Student: The target is a PH domain-containing protein from Euteleostomi: MQDCRVFSHNQLSGNLLRKFKNSNGWQKLWVVFTNFSLFFYKSHQDDYPLASLPLLGYSVTIPSDSENIHKDYVFKLHFKSHVYYFRSESEYSFERWMEVIRSATTSASRNQVPSRKETSPY

The starting nanobody is: QVQLVESGGGLVQAGGSLRLSCAASRSSVIIDTMGWYRQAPGKQRELVADINYDGRTNYADSVKGRFTIARDNAKNTAYLQMNSLKPEDTAVYYCNAILELEGGRELWGQGTQVTVSS

Backbone model:
């Protein structure tokens, strides 16, 4: 099974690991990117998301060495006081997630892109 | 919506024990941190103990060795075992939960009174 799938130009799904705050633990989630938002599921077979994250206003970066994250393929989402760390399980998945998220966050900050589409991620 | 349901407070003699419980109303939500704060009359609310989803704990110095926090992630429920209680442990105890994937949303319980008589 691939660790991510590209459904269309603006859609991606796959497993990501989210870092717990104030912890060394990571939670594996099934993540769907669609309509400039991330939707988080327990598994790919679940019908309802556990949470969602609109990406408006976020920036995406690679964590610095000073953040003491000793894992490969980690990206950081940041907006004001909200900081999230995610990692992929492969370089391929990492590059795909970085592509779609950078495009979405750049568009949300300055450039014009099509406005929000329907929120059904399938 | 997610609410915190607290139980387990009451009156106890010094040296006694109490067990507080705090359950989230939905078991399917992601709760990063659960814990207790307490507020005694005339004092600021202070952290007592918290526990992250992966089981990592923090305790206030005043309760180390006497209190133990645990959580059941399947039930989204946290427990605070309070042993060797002292009169200075008397306070209203508030459950707290942090839902990081909901923008760091913080939930608070209604509070439960713990009174330790000498």
């Amino acid at each position: 099974m691939q660790d991510c799938r590209v459904f269309s130009h603006n859609q991606l799904s796959g497993n990501l690991l989210r870092k717990f705050k104030n912890s060394n633990g990571w939670q594996k989630l099934w993540v769907v990117f669609t309509n400039f938002s991330l939707f988080f599921y327990k598994s790919h077979q679940d019908d309802y998301p556990l949470a969602s994250l609109p990406l408006l206003g976020y920036s995406v970066t690679i964590p610095s060495d000073s953040e003491n994250i000793h894992k490969d393929y980690v990206f950081k989402l940041h907006f004001k006081s909200h900081v999230y760390y995610f990692r992929s399980e492969s370089e391929y998945s990492f590059e795909r997630w970085m592509e779609v998220i950078r495009s979405a966050t750049t568009s949300a900050s300055r450039n014009q892109v099509p406005s929000r589409k329907e929120t059904s991620p399938y | 919506q997610v609410q915190l349901v607290e139980s387990g407070g009451g009156l106890v003699q010094a040296g006694g024990s109490l067990r507080l419980s705090c359950a989230a109303s939905r078991s399917s939500v992601i709760i990063d941190t659960m814990g207790w704060y307490r507020q005694a009359p005339g004092k600021q609310r202070e952290l007592v103990a918290d526990i992250n989803y992966d089981g990592r704990t923090n305790y206030a110095d005043s309760v180390k060795g006497r209190f133990t926090i645990a959580r059941d992630n399947a039930k989204n429920t946290a427990y605070l075992q309070m042993n060797s209680l002292k009169p200075e442990d008397t306070a209203v105890y508030y459950c707290n939960a942090i839902l990081e994937l909901e923008g760091g949303r913080e939930l608070w319980g209604q509070g439960t009174q713990v009174t330790v008589s000498s």

Tutor: All the structures and binding outcomes here are predicted by computation, and none is measured.

Student: Could E100K, numbering straight along the chain, give the binder a tighter predicted hold?

Tutor: No, a looser one. The substitution reverses a charge in CDR3, but neither version has a reliable pose, so contacts cannot say why. We keep the starting design.

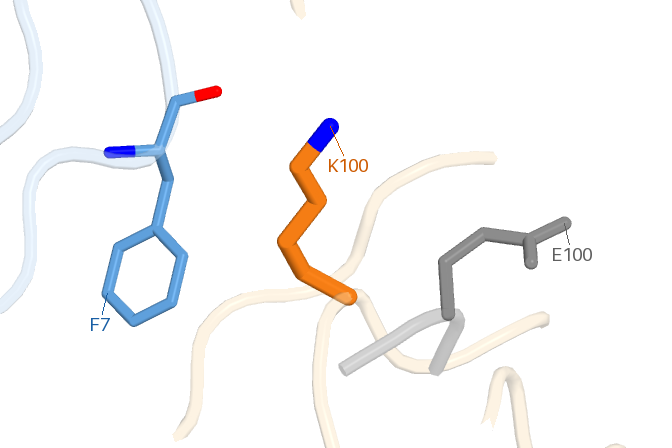
E100K near target Phe7, with the old binder laid onto the new pose; close-ups show the old side chain gray, the new one orange and target residues blue. Throughout, dashed lines are the polar contacts of just the one model drawn; the text counts only contacts that most of the models share.

Student: Does D54G make it a weaker binder in the predictions?

Tutor: Yes, weaker. Glycine removes an acidic side chain from CDR2 and frees the backbone. Either might matter, but the binder's placement remains uncertain.

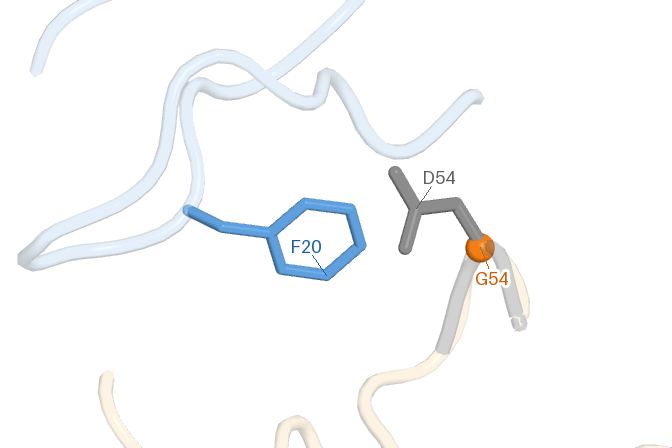
D54G near target Phe20, with the old binder laid onto the new pose.

Student: Does D54Y reduce the predicted affinity?

Tutor: Yes, it reduces it, again without a trustworthy pose. Both a tiny residue and a large aromatic one do worse here, suggesting that aspartate itself contributes something.

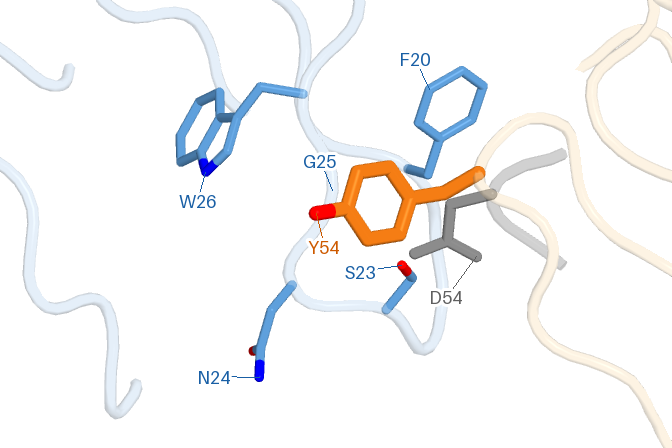
D54Y with target Phe20, Ser23, Asn24, Gly25 and Trp26.

Student: If N52S were the only difference, would predicted binding remain the same?

Tutor: Yes, about the same. One small polar CDR2 residue replaces another, and the pose stays unresolved. The binder keeps Asn52.

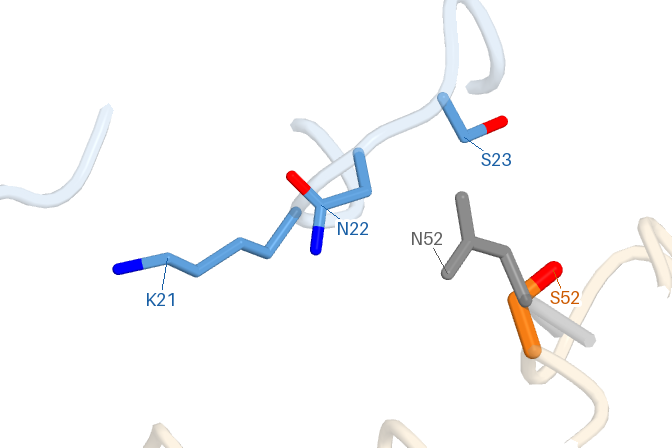
N52S with target Lys21, Asn22 and Ser23.

Student: Could Y53M tighten the modelled hold?

Tutor: Yes, it does. Where there was no dependable pose, the binder now settles with Met53, in CDR2, against target Phe20. Methionine's flexible, nonpolar chain may fit that ring more easily than a rigid tyrosine. This becomes the best design so far.

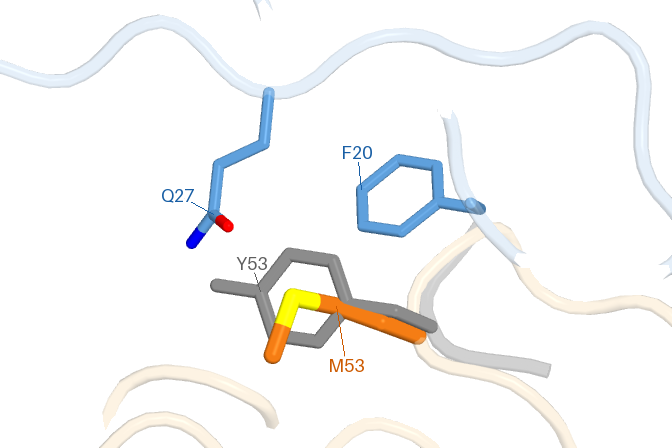
Y53M with target Phe20 and Gln27.

Student: With Met53 in place, is N52Q predicted to weaken binding?

Tutor: Yes, it is. Binder Asn52 only grazes Lys21 and Asn22 in a target loop, and with glutamine the pose becomes uncertain. Since serine was tolerated earlier, the extra length may be the trouble.

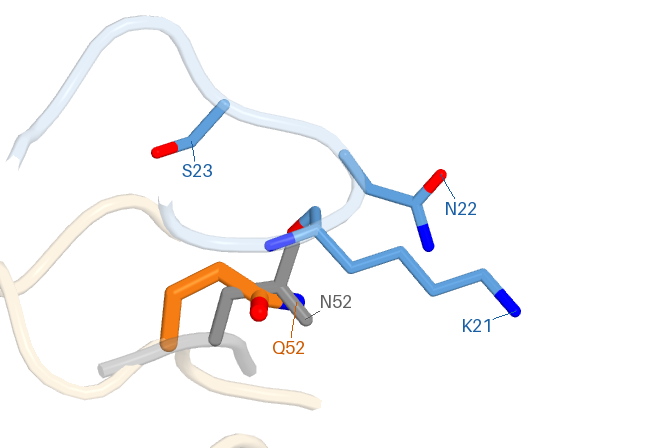
N52Q with target Lys21, Asn22 and Ser23.

Student: Does S28E lower the computed affinity?

Tutor: Yes, sharply. Ser28, in the binder's CDR1, brushes target Leu50, while the glutamate design has no reliable pose. A longer, charged side chain may be hard to accommodate there.

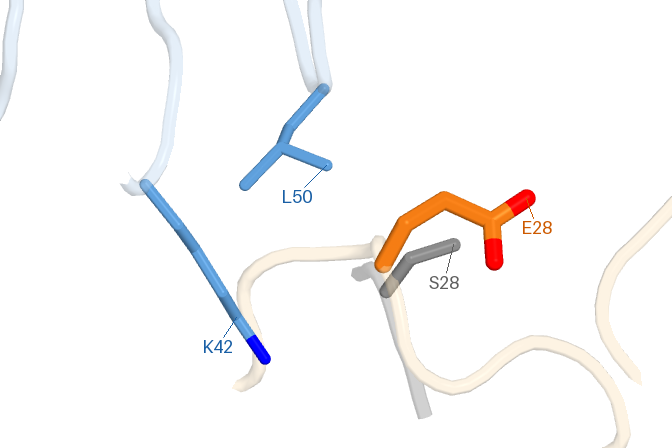
S28E with target Lys42 and Leu50.

Student: Would predicted binding stay the same with L101D alone?

Tutor: No, it would fall a long way. Leu101, in CDR3, rests against the target's Arg18, Phe40, Ala51 and Tyr84, and aspartate leaves no convincing pose. Burying a charge on this largely nonpolar strand surface is probably costly, even with an arginine nearby.

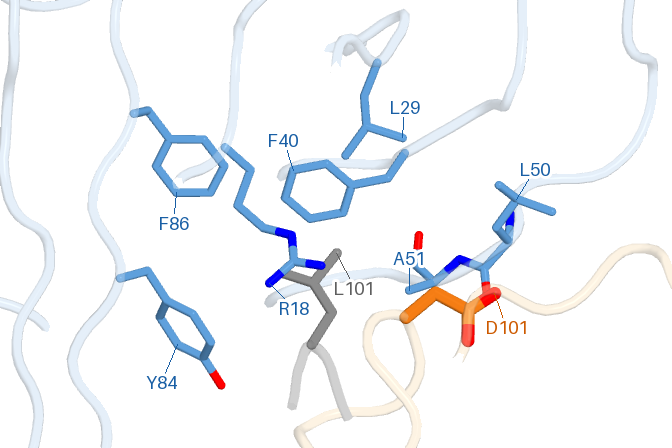
L101D, laid onto the earlier pose, with target Arg18, Leu29, Phe40, Leu50, Ala51, Tyr84 and Phe86.

Student: Could E102L give a firmer predicted grip?

Tutor: No, a much looser one. Glu102, in CDR3, makes only glancing contact with target Leu50 and Ala51. Leucine might seem to suit those neighbors, yet the pose becomes unreliable. Such light contacts don't explain the loss.

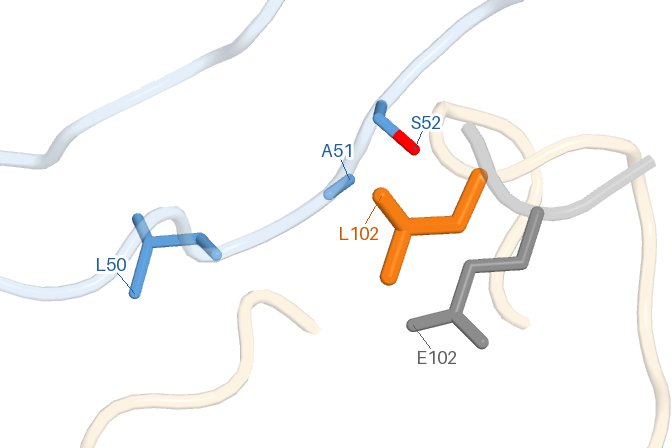
E102L, laid onto the earlier pose, with target Leu50, Ala51 and Ser52.

Student: Does I30W make the modelled binder weaker?

Tutor: Yes, far weaker. Ile30, in CDR1, lies against target Leu29 and Leu50, and with tryptophan no clear pose emerges. Its double ring is probably too bulky for the space.

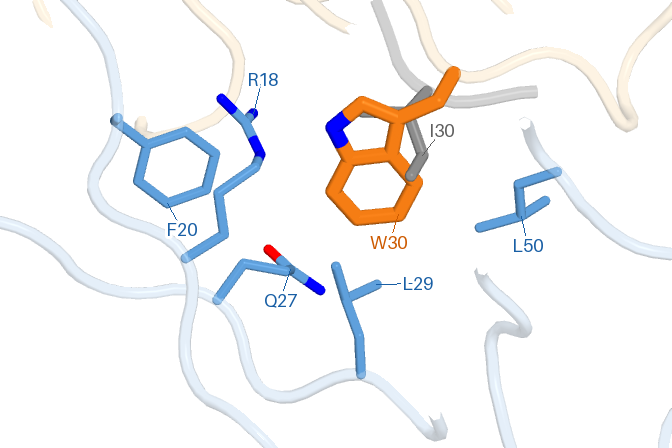
I30W with target Arg18, Phe20, Gln27, Leu29 and Leu50.

Student: Does E102P reduce the expected affinity?

Tutor: Yes, greatly. The light touch of binder Glu102 on target Leu50 and Ala51 again gives way to an uncertain pose. Proline restricts the backbone, but leucine also does badly, so losing glutamate's charge or polarity may be the common cause.

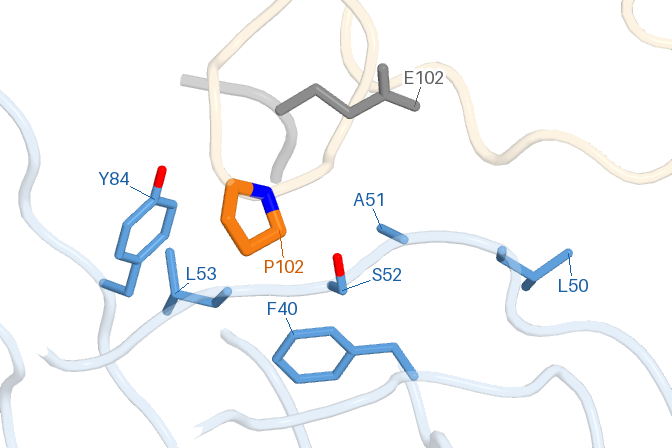
E102P, laid onto the earlier pose, with target Phe40, Leu50, Ala51, Ser52, Leu53 and Tyr84.

Student: If G103R were the only difference from the best design so far, would predicted binding be unchanged?

Tutor: No, it would increase. Gly103, in CDR3, hardly reaches target His82 and Tyr84. Arginine lies against the target's Tyr58, Phe79 and His82, and there is now a backbone hydrogen bond with Tyr84. Its long chain and flat charged tip plausibly suit these rings. Arg103 is carried forward with Met53.

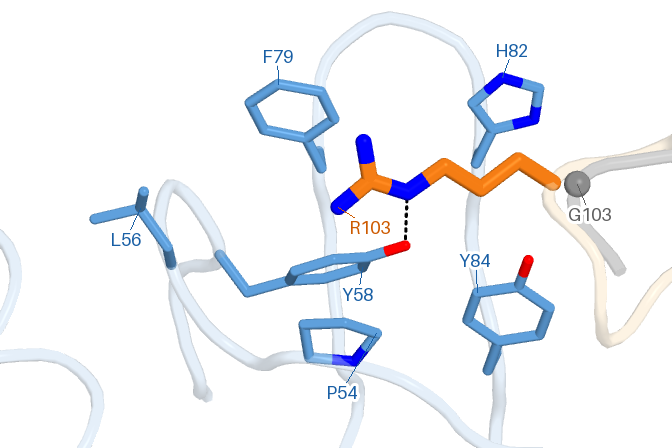
G103R with target Pro54, Leu56, Tyr58, Phe79, His82 and Tyr84.

Student: Could D54S strengthen the predicted hold?

Tutor: No, it loosens it. Serine keeps both of aspartate's contacts, packing on target Phe20 and hydrogen bonding to Ser23, and binder Arg56 even gains contact with target Asn22. The contacts don't account for this, although all three replacements of Asp54 remove a negative charge.

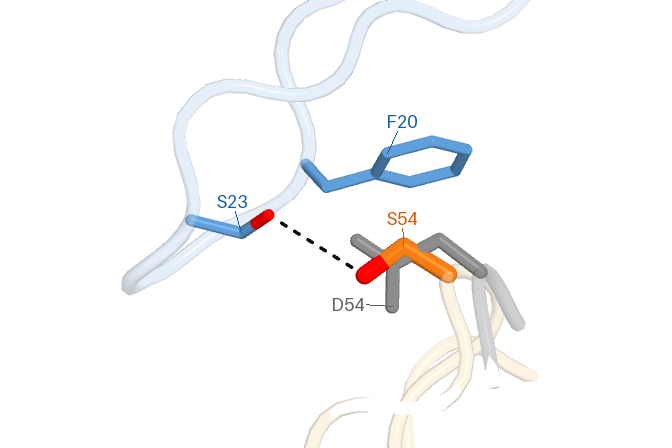
D54S with target Phe20 and Ser23.

Student: Is the D32Q design expected to be a weaker binder?

Tutor: Yes, much weaker. Asp32, in CDR1, forms a salt bridge with target Arg18, and with glutamine the pose is no longer dependable. A neutral amide cannot replace that charge pairing, which likely helps position the binder.

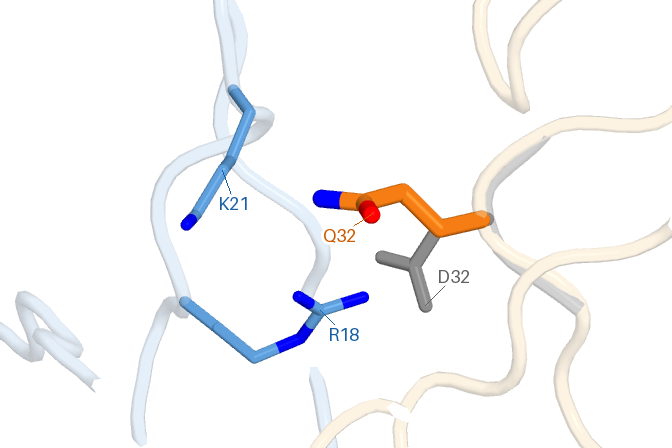
D32Q, laid onto the earlier pose, with target Arg18 and Lys21.

Student: Does R103T cut the computed affinity?

Tutor: Yes, steeply. Binder Arg103 reaches the target's Tyr58, Phe79 and His82 and has the backbone hydrogen bond with Tyr84, whereas threonine yields no reliable pose. Like glycine, it is probably too short to span those rings.

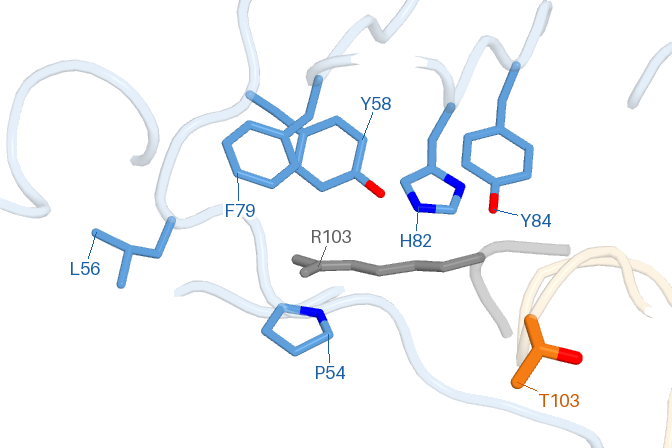
R103T with target Pro54, Leu56, Tyr58, Phe79, His82 and Tyr84.

Student: With only I30S changed, would modelled binding remain the same?

Tutor: No, it would rise substantially. Isoleucine packs against target Leu29 and Leu50; serine keeps the Leu50 contact and adds a hydrogen bond to Gln27. Binder Ser28 also gains a hydrogen bond to the backbone of target Pro49, while binder Leu101 trades target Tyr84 for Leu29. Given the tryptophan result, a small polar residue seems to let CDR1 sit more snugly. This is now the best design so far.

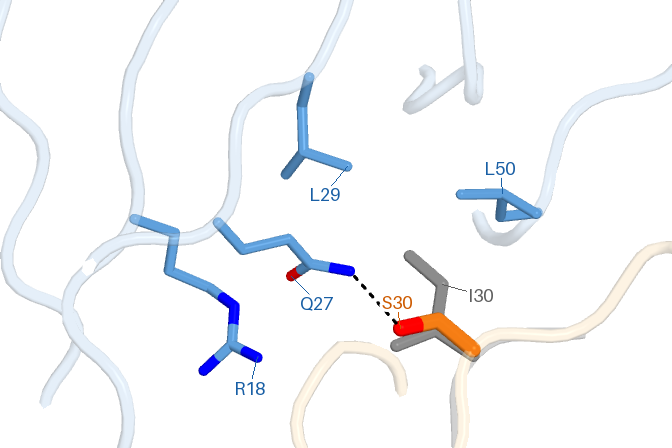
I30S with target Arg18, Gln27, Leu29 and Leu50.

Student: Could S28L give a tighter hold in the model?

Tutor: No, a far looser one. Binder Ser28 hydrogen bonds to the backbone of target Tyr48 and Pro49, while leucine, lacking a hydroxyl, just skims Lys42 and Leu50.

The interface also shifts. Binder Ser27 gains a hydrogen bond to target Lys42, and binder Val29 gains a backbone hydrogen bond with Gln27 and packing against Leu50. But the binder's Ser30, Met53 and Asp54 lose their packing on target Leu50, Gln27 and Phe20, respectively. Since glutamate also does badly, this position appears to need a small side chain.

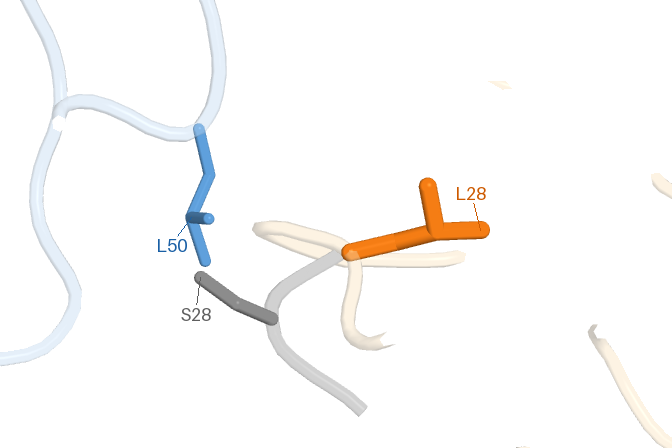
S28L near target Leu50, with the old binder laid onto the new pose.

Student: Which design is best overall?

Tutor: The one combining Y53M, G103R and I30S. It has a confidently modelled interface and is predicted to bind far better than the start.

Its sequence is: QVQLVESGGGLVQAGGSLRLSCAASRSSVSIDTMGWYRQAPGKQRELVADINMDGRTNYADSVKGRFTIARDNAKNTAYLQMNSLKPEDTAVYYCNAILELERGRELWGQGTQVTVSS

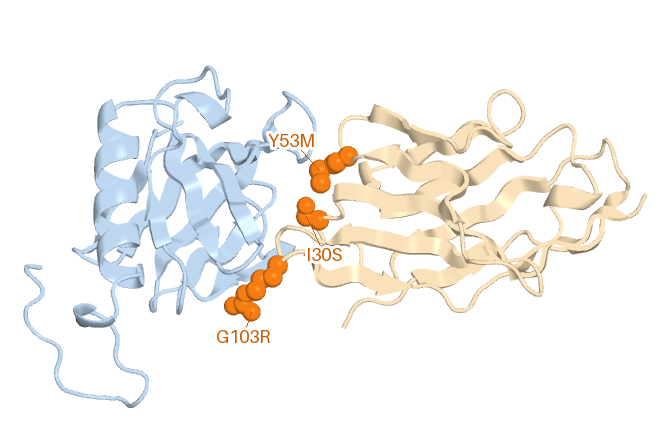
The final complex, with the target pale blue, the binder pale orange and side chains that differ from the start as orange spheres.

Student: So what does this target want from a binder?

Tutor: In CDR1, the predictions favor small hydrogen-bonding side chains: Ser28 for the backbone of target Tyr48 and Pro49, and Ser30 for Gln27. They also favor acidic Asp32 opposite target Arg18.

In CDR2, they favor flexible, nonpolar Met53 against target Phe20 and Gln27, and Asp54 beside Phe20 and Ser23. Binder Arg56 also contacts target Asn22 and Ser23, but its role is untested.

In CDR3, Glu100 forms a salt bridge with target Lys21, which may explain why lysine does worse there. Hydrophobic Leu101 covers target Arg18, Leu29 and Phe40. Long Arg103 packs against target Leu53 and His82 and hydrogen bonds with Pro54, Tyr58, His82 and Tyr84.

The predictions argue against larger residues at binder positions 28, 30 and 52, a negative charge at 101, a short side chain at 103, and giving up the acids at 32, 54, 100 or 102.